Biochemist: The target is a DUF1735 domain-containing protein, possibly just one domain of it, and the binder is a nanobody. Here are the two chains, each numbered sequentially from its first residue as shown.
Target: MAKFINFNIVGGYDVATGAADASLNGDNLVAVDGILNVKAEAGLGGEYNVVLQLTGGLSCRVTCSTDADATDPAASIPSASNYLALMKKAVNRAITANPGGVKASVILPLDSDDPNIKYDESLRVYWKDILIS
Starting binder: QVQLVESGGGLVQPGGSLRLSCAASGFLSDLNLLSWVRQAPGEGFEWVSSITKDGRTRDGDSAKGRFTTSRDDAKNTLYLQMSNLQPEDTGVYYCATTERDSRSFEDASWGQGTQVTVSS

This is the structural model for those sequences.
């Protein structure tokens, strides 16, 4: 099993402050041993999140968007059916992965209901924000 | 400190309609984001819809095509018009708001909720 899961952020946007935040960009690691529970939910603005319940009474909220630019995720929410469930599945897959190394990246599926589409940059979904609180 | 009070819930048959209201103690025009959120028994919270200060609306998958969110700033009231209700829509409906763009449930002010029950 991996010791860390990774959220690679593209076009980072700090949802809490409402502003682009390039310091979020790139790999963001969360220790697997610290994760008690995973859920996915829309926030109050409709943006899609995964929420990791962490040890120590903390939580980690990670937000996605279909827009690679550092824009408000609520403006570019995935439209595919059951995408929140797919987000949760992607996180659980990374938690249980055996990648031969110490980390496993959480790979977001394409924003599509068509299982025959294997790659399409216009359907890509990106991690935008990560907040531990 | 804004106080929010939901009303308009009740028992309705499948296919029926309800209009929920959310009365605010302060001016709605001072609030950045107003949202409808629901909770079915034994489930977590589900975002239903939001309306921004500018009047832009965003609907969740369960609401698209069936629910309409609006605001009347003169009456300090947020509305949720629900149509074609189904048993899956049963739950407690809350309005929520935050002055910040955090949009997390922890930062929000919440009403007490109004019960919607859809059953034959």
């Amino acid at each position: 099993m991996a010791k860390f899961i990774n959220f690679n952020i593209v076009g980072g946007y700090d949802v809490a402050t409402g502003a682009a935040d390039a310091s979020l960009n790139g790999d963001n690691l969360v220790a697997v041993d610290g994760i008690l529970n995973v859920k996915a939910e829309a926030g109050l603005g409709g943006e899609y999140n995964v929420v990791l319940q962490l040890t120590g009474g903390l939580s980690c909220r990670v937000t996605c968007s279909t827009d690679a630019d550092a824009t408000d995720p609520a403006a570019s929410i995935p439209s595919a059916s059951n995408y929140l469930a797919l987000m949760k599945k992607a996180v659980n897959r990374a938690i249980t992965a055996n990648p031969g190394g110490v980390k496993a990246s959480v790979i977001l599926p394409l924003d599509s209901d068509d299982p025959n589409i294997k790659y399409d940059e216009s359907l890509r979904v990106y991690w935008k924000d990560i907040l531990i609180s | 400190q804004v106080q929010l009070v939901e009303s308009g819930g009740g028992l309705v048959q499948p296919g029926g309609s309800l209009r929920l209201s959310c009365a605010a103690s302060g001016f709605l025009s001072d609030l950045n984001l107003l949202s409808w959120v629901r909770q079915a028994p034994g489930e977590g919270f589900e975002w239903v819809s939001s309306i921004t200060k500018d009047g832009r609306t965003r609907d969740g998958d369960s609401a698209k095509g069936r629910f309409t969110t609006s605001r009347d700033d003169a009456k300090n009231t947020l509305y949720l018009q629900m149509s074609n209700l189904q048993p899956e829509d049963t739950g407690v409906y809350y309005c929520a708001t935050t002055e910040r763009d955090s949009r997390s449930f922890e930062d929000a002010s919440w009403g007490q909720g109004t019960q919607v029950t859809v059953s034959s």
What are we looking at, and where does the binder sit?

Structural biologist: Models, throughout. The structures are computed, and so is every effect on binding I report: each comes from a computed judgement of the interface, not from an experiment.

The modelled site centers on a target strand region, E41 to E47, with L44 in the middle. Around it lie the V15–A16 loop, the D72–I77 stretch, and the basic residues K39 and R61. In the starting design, binder L33 (CDR1) rests on target L44, as does F105 (CDR3). The side chains of S35 (CDR1), W47 (framework) and S50 (CDR2) hydrogen-bond to the backbone of L44, and W47 also covers G45 and G46. In CDR3, R103 pairs with D72, lies against V15 and E47, and shares a backbone-to-backbone hydrogen bond with L44. Its neighbor E106 pairs with R61.

Biochemist: Trial 1 is a CDR2 swap on the starting design. What's the effect of T57I on binding to the target?

Structural biologist: Neutral, as predicted. T57 has no lasting contact with the target, and neither does I57. Trading a polar side chain for a greasy one probably matters little where nothing on the target meets it. The starting design stays the running best.

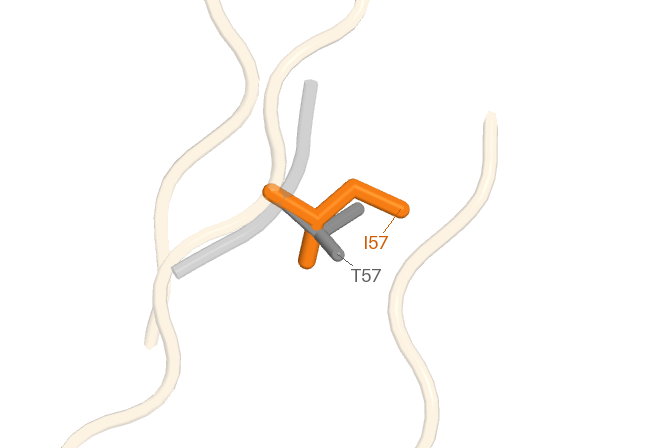
Close-up of T57I, with the old side chain in gray and the new one in orange; target residues would be blue, but none is close enough to be drawn. Here and below, any dashes link polar atoms that lie close in one sampled model; only those that persist from model to model count as bonds in the text.

Biochemist: Trial 2 pairs S35R in CDR1 with S50G in CDR2. Would that variant be a stronger or a weaker candidate for binding the target?

Structural biologist: Weaker, it seems, from the prediction. In the running best, both serines hydrogen-bond to the backbone of target L44. Glycine has no side chain to do that, and arginine brings bulk and charge to a spot held by a small hydroxyl. That is a likely reason, but the model can't place the variant reliably, and the two swaps aren't separated. The running best is unchanged.

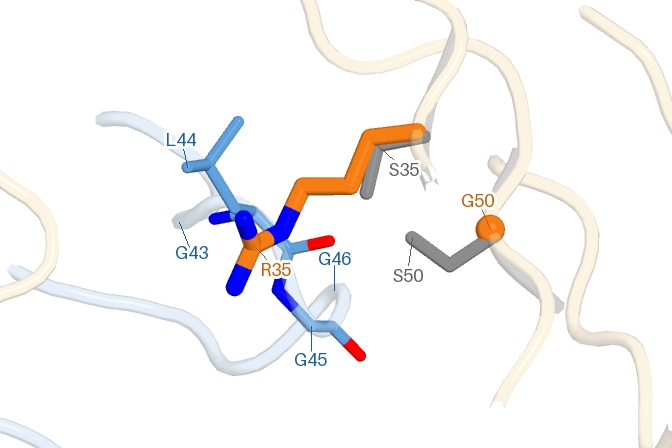
Close-up of S35R and S50G, the variant laid onto the earlier design's pose, with target residues G43, L44, G45 and G46.

Biochemist: Trial 3: thinking about S35K in CDR1 together with R100P in CDR3 for the binder. Worth it?

Structural biologist: Probably not; binding is predicted to fall. S35 again loses its place beside L44, this time to lysine, another long, charged side chain that may fit poorly there. R100 has no lasting target contact, so its contacts don't show what proline costs, if anything. The variant's pose is uncertain too, and the running best stands.

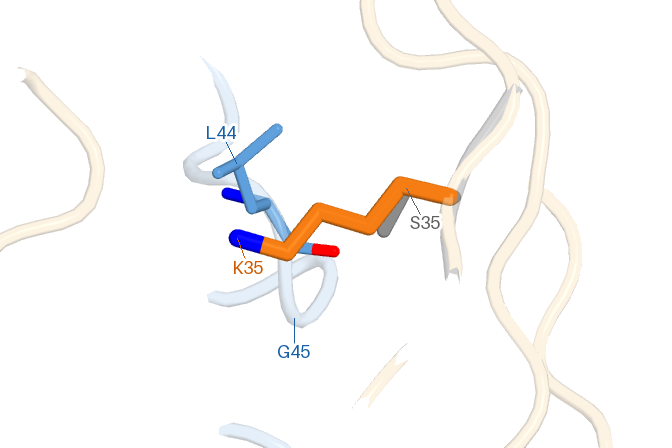
Close-up of S35K, the variant laid onto the earlier design's pose, with target residues L44 and G45.

Biochemist: Trial 4 makes two CDR3 swaps. What's the effect of D101V with A108L on binding to the target?

Structural biologist: Negative, by prediction. D101 only grazes target V15 and A16, and A108 only grazes L44. Both replacements are larger and greasier, and the extra bulk may disturb a loop already close to the target. With no dependable pose for the variant, that remains a guess, and neither swap can be singled out. The running best is kept.

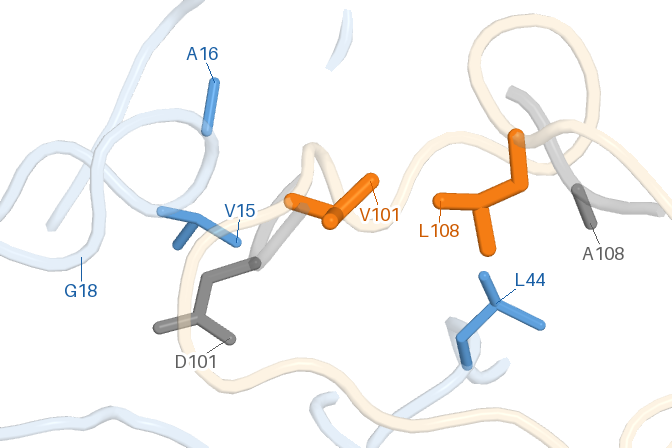
Close-up of D101V and A108L, with target residues V15, A16, G18 and L44.

Biochemist: Trial 5 joins L33F in CDR1 to D101N in CDR3. Would that variant be a stronger or a weaker candidate for binding the target?

Structural biologist: Neither; it seems equivalent in the prediction. F33 rests on target L44 just as L33 does, one apolar side chain standing in for another. N101 settles against T17, where D101 had only brushed V15 and A16. That new contact brings no predicted gain, so the running best is still the starting design.

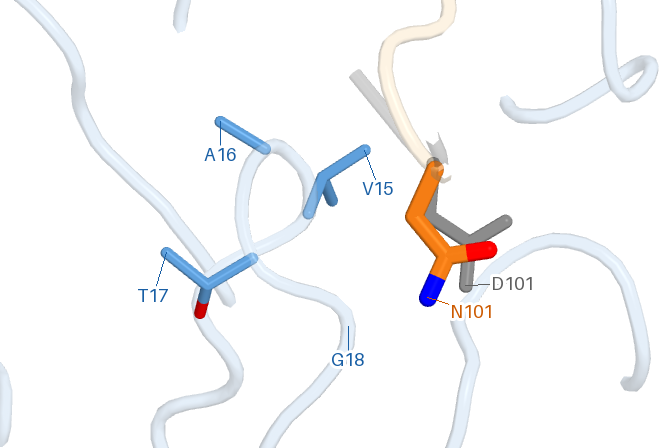
Close-up of D101N, with target residues V15, A16, T17 and G18.

Biochemist: Trial 6 is a single swap in CDR2. Thinking about R58Y for the binder. Worth it?

Structural biologist: Probably, yes. A large gain in binding is predicted. R58 merely skims target G45, A74 and I77, whereas Y58 lies firmly against D72, A74 and A75. An aromatic ring probably suits the small, apolar alanines better than a charged, flexible chain does. T98 in CDR3 also comes to rest on L44. R58Y is carried forward, and the design holding it becomes the running best.

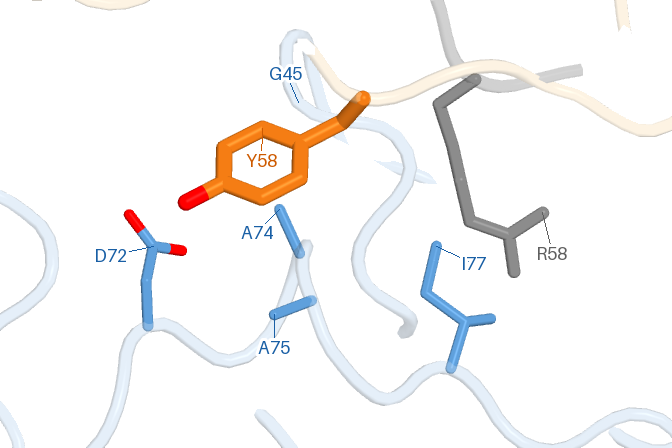
Close-up of R58Y, with target residues G45, D72, A74, A75 and I77.

Biochemist: Trial 7 puts arginine back at 58 and adds a second one in CDR3. What's the effect of Y58R with D101R on binding to the target?

Structural biologist: Negative, in the prediction. R58 rests on target I77 and gives up the tyrosine's contacts with D72, A74 and A75. R101 stays a glancing neighbor of A16 and L131, now also of S133. L33 gains contact with G45 and S35 with L44, but binder E106 ends up near target E41, and two negative charges should repel. Losing the ring at 58 fits the drop, though D101R may share in it. Y58 stays in the running best.

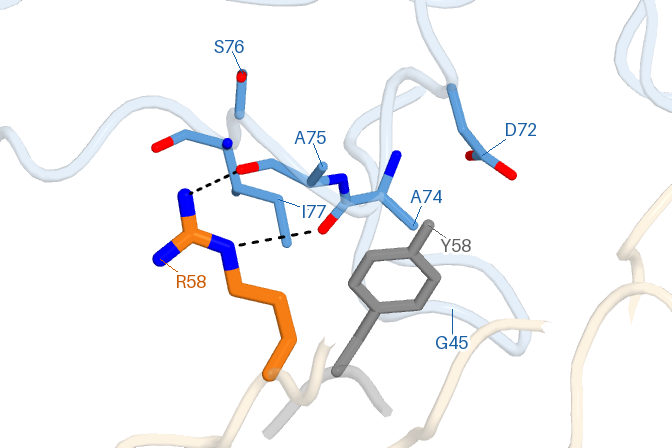
Close-up of Y58R, with target residues G45, D72, A74, A75, S76 and I77.

Biochemist: Trial 8 combines N32P in CDR1 with R103Y in CDR3. Would that variant be a stronger or a weaker candidate for binding the target?

Structural biologist: Weaker, it seems, and by a wide predicted margin. In the running best, R103 forms salt bridges with both E47 and D72 of the target, while N32 only brushes V15 and A16. Tyrosine carries no positive charge to answer those acids, which is a plausible cause. This pair alone can't clear N32P of blame, and the variant has no reliable pose. Nothing is carried forward.

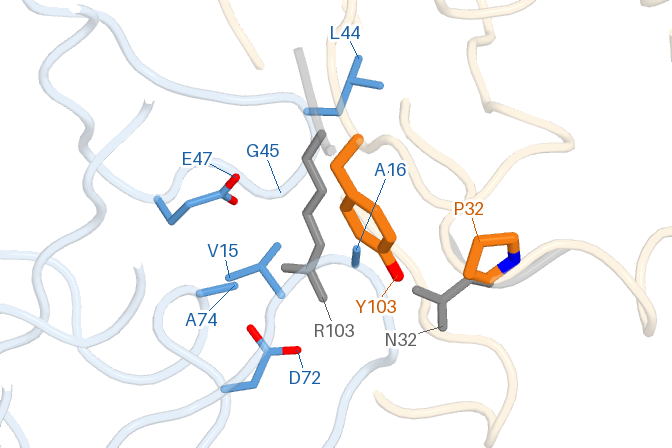
Close-up of R103Y and N32P, the variant laid onto the earlier design's pose, with target residues V15, A16, L44, G45, E47, D72 and A74.

Biochemist: Trial 9 leaves N32 alone. Thinking about R103Y by itself for the binder. Worth it?

Structural biologist: Probably not; binding is predicted to fall far. So R103Y is enough to cause a large predicted loss without N32P. The likely reason is the missing positive charge between target E47 and D72, though the model again offers no trustworthy pose for Y103. The running best keeps R103.

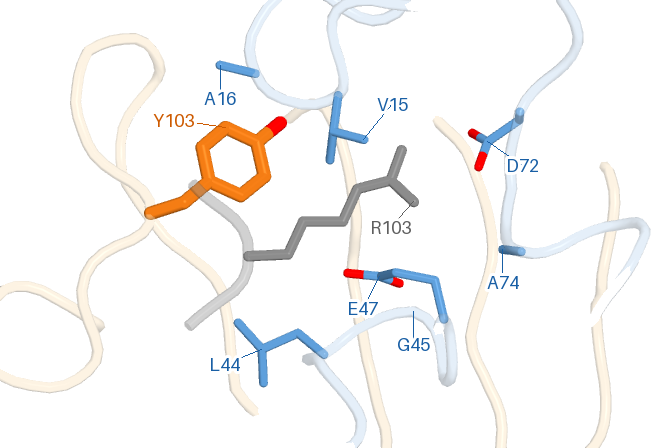
Close-up of R103Y, the variant laid onto the earlier design's pose, with target residues V15, A16, L44, G45, E47, D72 and A74.

Biochemist: Trial 10 changes two CDR3 positions. What's the effect of T98P with S102T on binding to the target?

Structural biologist: Positive, by prediction, and plainly so. P98 keeps the contact T98 had with target L44. T102 rests against R61, where S102 only skimmed R61 and L131; threonine's additional methyl group may help it reach. The swaps came together, so neither earns the credit alone. Both are carried forward, and the running best now has Y58, P98 and T102.

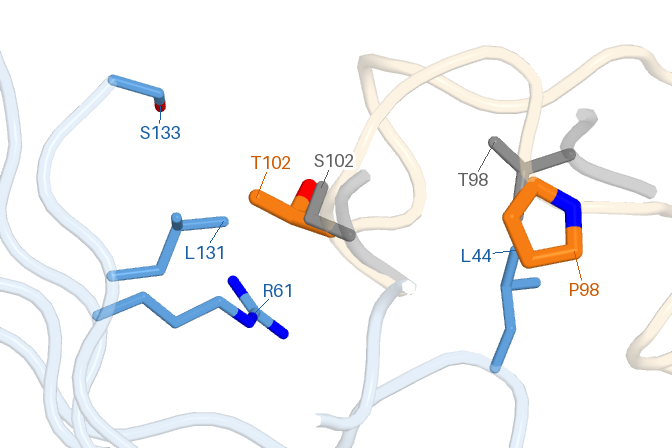
Close-up of S102T and T98P, with target residues L44, R61, L131 and S133.

Biochemist: Trial 11 tries position 103 again on this new background. Would the R103Y variant be a stronger or a weaker candidate for binding the target?

Structural biologist: Weaker, it seems, again by a large predicted margin. R103 still bridges target E47 and D72 here, and still lies along V15 and E47. An uncharged tyrosine can't replace those salt bridges, and the changes at 98 and 102 don't make up for it. The variant's pose is unreliable, and the running best stays put.

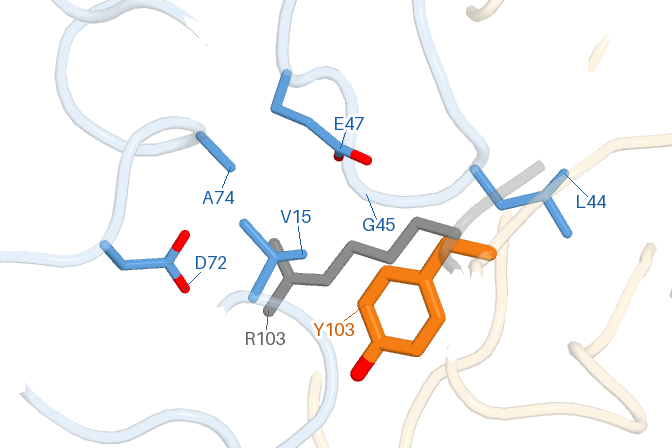
Close-up of R103Y, with target residues V15, L44, G45, E47, D72 and A74.

Biochemist: Trial 12: thinking about L28I in CDR1 plus F105Y in CDR3 for the binder. Worth it?

Structural biologist: Probably, yes. A plain gain in binding is predicted. The contacts explain little of it. Position 28 has no lasting target contact before or after, and Y105 covers the same G43 and L44 that F105 did, so the aromatic ring is kept. The one visible addition is framework W110 coming to rest on L44. Which swap matters more is unknown. Both join the running best.

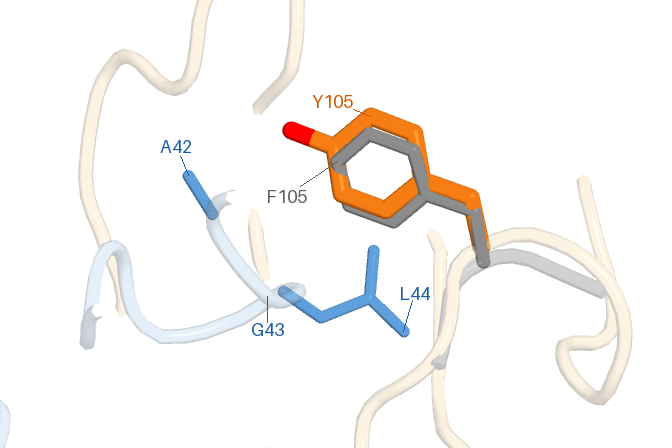
Close-up of F105Y, with target residues A42, G43 and L44.

Biochemist: Trial 13 returns to two CDR3 positions. What's the effect of P98M with D101R on binding to the target?

Structural biologist: Negative, and strongly so in the prediction. In the running best, P98 sits on target L44 and D101 on A16. Methionine is longer and more flexible than proline, and arginine reverses the charge at 101; either could upset the loop. The pose is too uncertain to say which. P98 and D101 remain.

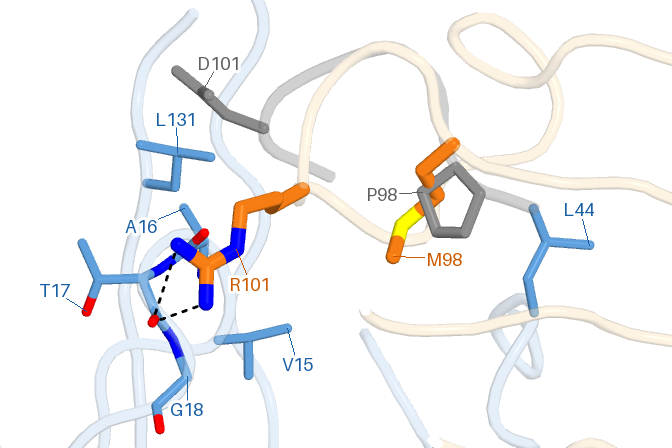
Close-up of D101R and P98M, with target residues V15, A16, T17, G18, L44 and L131.

Biochemist: Trial 14 puts an aliphatic side chain at 103. Would the R103I variant be a stronger or a weaker candidate for binding the target?

Structural biologist: Weaker, it seems, with a large predicted drop. Isoleucine, like tyrosine, has no charge to pair with target E47 and D72. Two quite different uncharged side chains now fare badly here, which fits a need for positive charge. I103 has no dependable pose, and R103 stays in the running best.

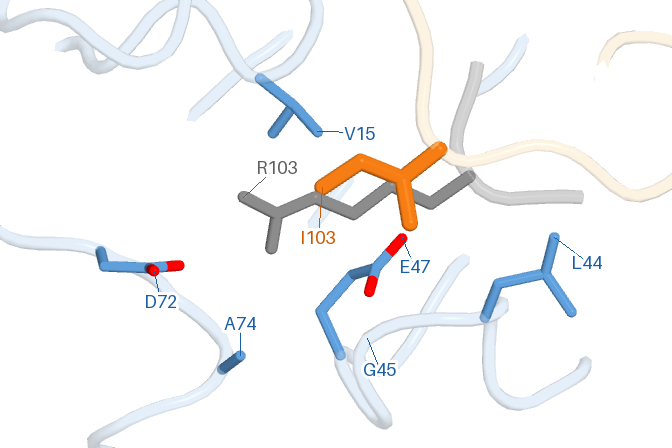
Close-up of R103I, with target residues V15, L44, G45, E47, D72 and A74.

Biochemist: Trial 15: thinking about Y58R in CDR2 with Y105R in CDR3 for the binder. Worth it?

Structural biologist: Probably not; binding is predicted to fall far. There are new contacts: R58 hydrogen-bonds to the backbone of target A74 and touches A75 and I77, and R105 forms a salt bridge with E41. But Y105's cover over G43 and L44 goes, along with S50's hydrogen bond to L44, T102's contact with R61 and W110's with L44. The new polar contacts probably don't repay the loss around L44. The swaps aren't separated, and the running best keeps both tyrosines.

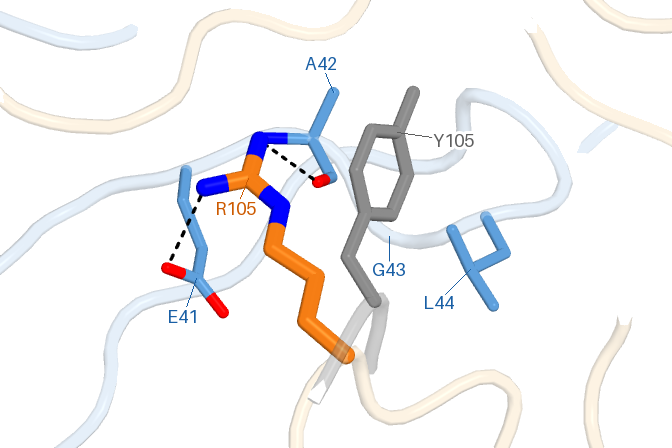
Close-up of Y105R, with target residues E41, A42, G43 and L44.

Biochemist: Trial 16 pairs a CDR1 swap with a CDR3 swap. What's the effect of L33F with T102S on binding to the target?

Structural biologist: Negative, and by a large predicted margin. L33 rests on target L44 and T102 on R61 in the running best. L33F was neutral beside D101N in the starting background, so T102S, which removes a methyl group, may be the costlier change. The altered background could matter as well, and the pose is unreliable. Neither swap is kept.

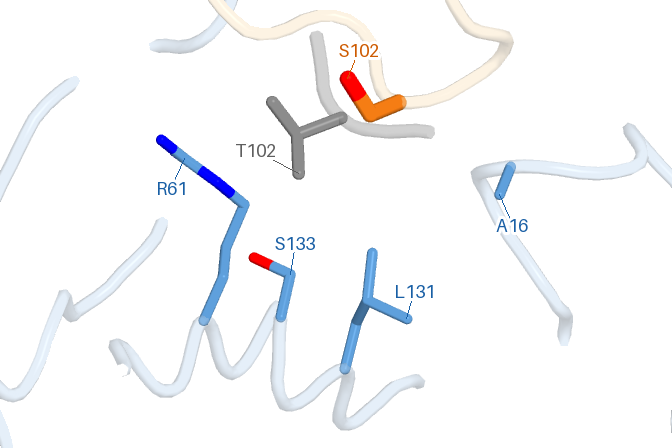
Close-up of T102S, with target residues A16, R61, L131 and S133.

Biochemist: Which design is the overall best, then?

Structural biologist: The one from trial 12, carrying L28I, R58Y, T98P, S102T and F105Y. It is predicted to bind far better than the start, and its modelled interface is a confident one. Whether it really binds is unknown.
Best design: QVQLVESGGGLVQPGGSLRLSCAASGFISDLNLLSWVRQAPGEGFEWVSSITKDGRTYDGDSAKGRFTTSRDDAKNTLYLQMSNLQPEDTGVYYCATPERDTRSYEDASWGQGTQVTVSS

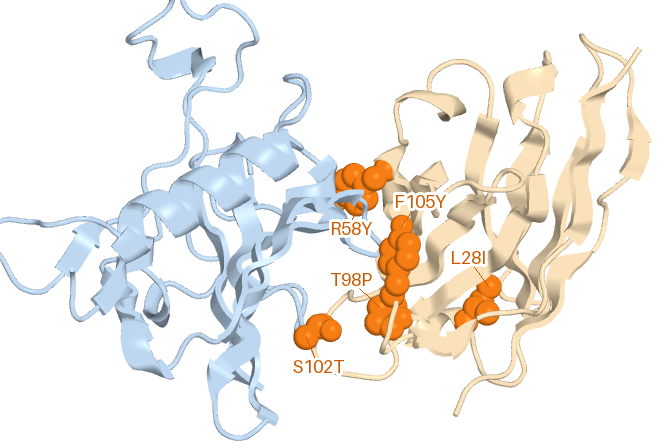
The whole final complex, target in pale blue and binder in pale orange, with the side chains that differ from the start as orange spheres.

Biochemist: What does this target want from a binder?

Structural biologist: First, the predictions favor arginine at 103, set between target E47 and D72. Tyrosine and isoleucine each fail there as single swaps, so this is the firmest lesson.

Second, they favor tyrosine at 58, against D72, A74 and A75. R58Y stands alone as a large predicted gain, and both returns to arginine fall, though each had a partner.

Third, they favor a close-fitting cover over L44. L33, P98, Y105, A108 and W110 rest on it, while S35, W47 and S50 hydrogen-bond to its backbone. Small hydroxyls suit 35 and 50, and long charged chains at 35 look unwise. An aromatic suits 105, with arginine doubtful. Those cautions come from paired swaps.

At the edge, threonine at 102 meets R61, and E106 pairs with K39 in the final model, so an acid makes sense there, though no trial tests it. At 101, asparagine is tolerated, while valine and arginine appear only in losing pairs. Position 57 touches nothing, and T57I changes nothing.

In short, the predictions favor matching charge at 103, an aromatic ring at 58 and a snug, mostly uncharged surface around L44. They advise against giving up those contacts for a new salt bridge elsewhere.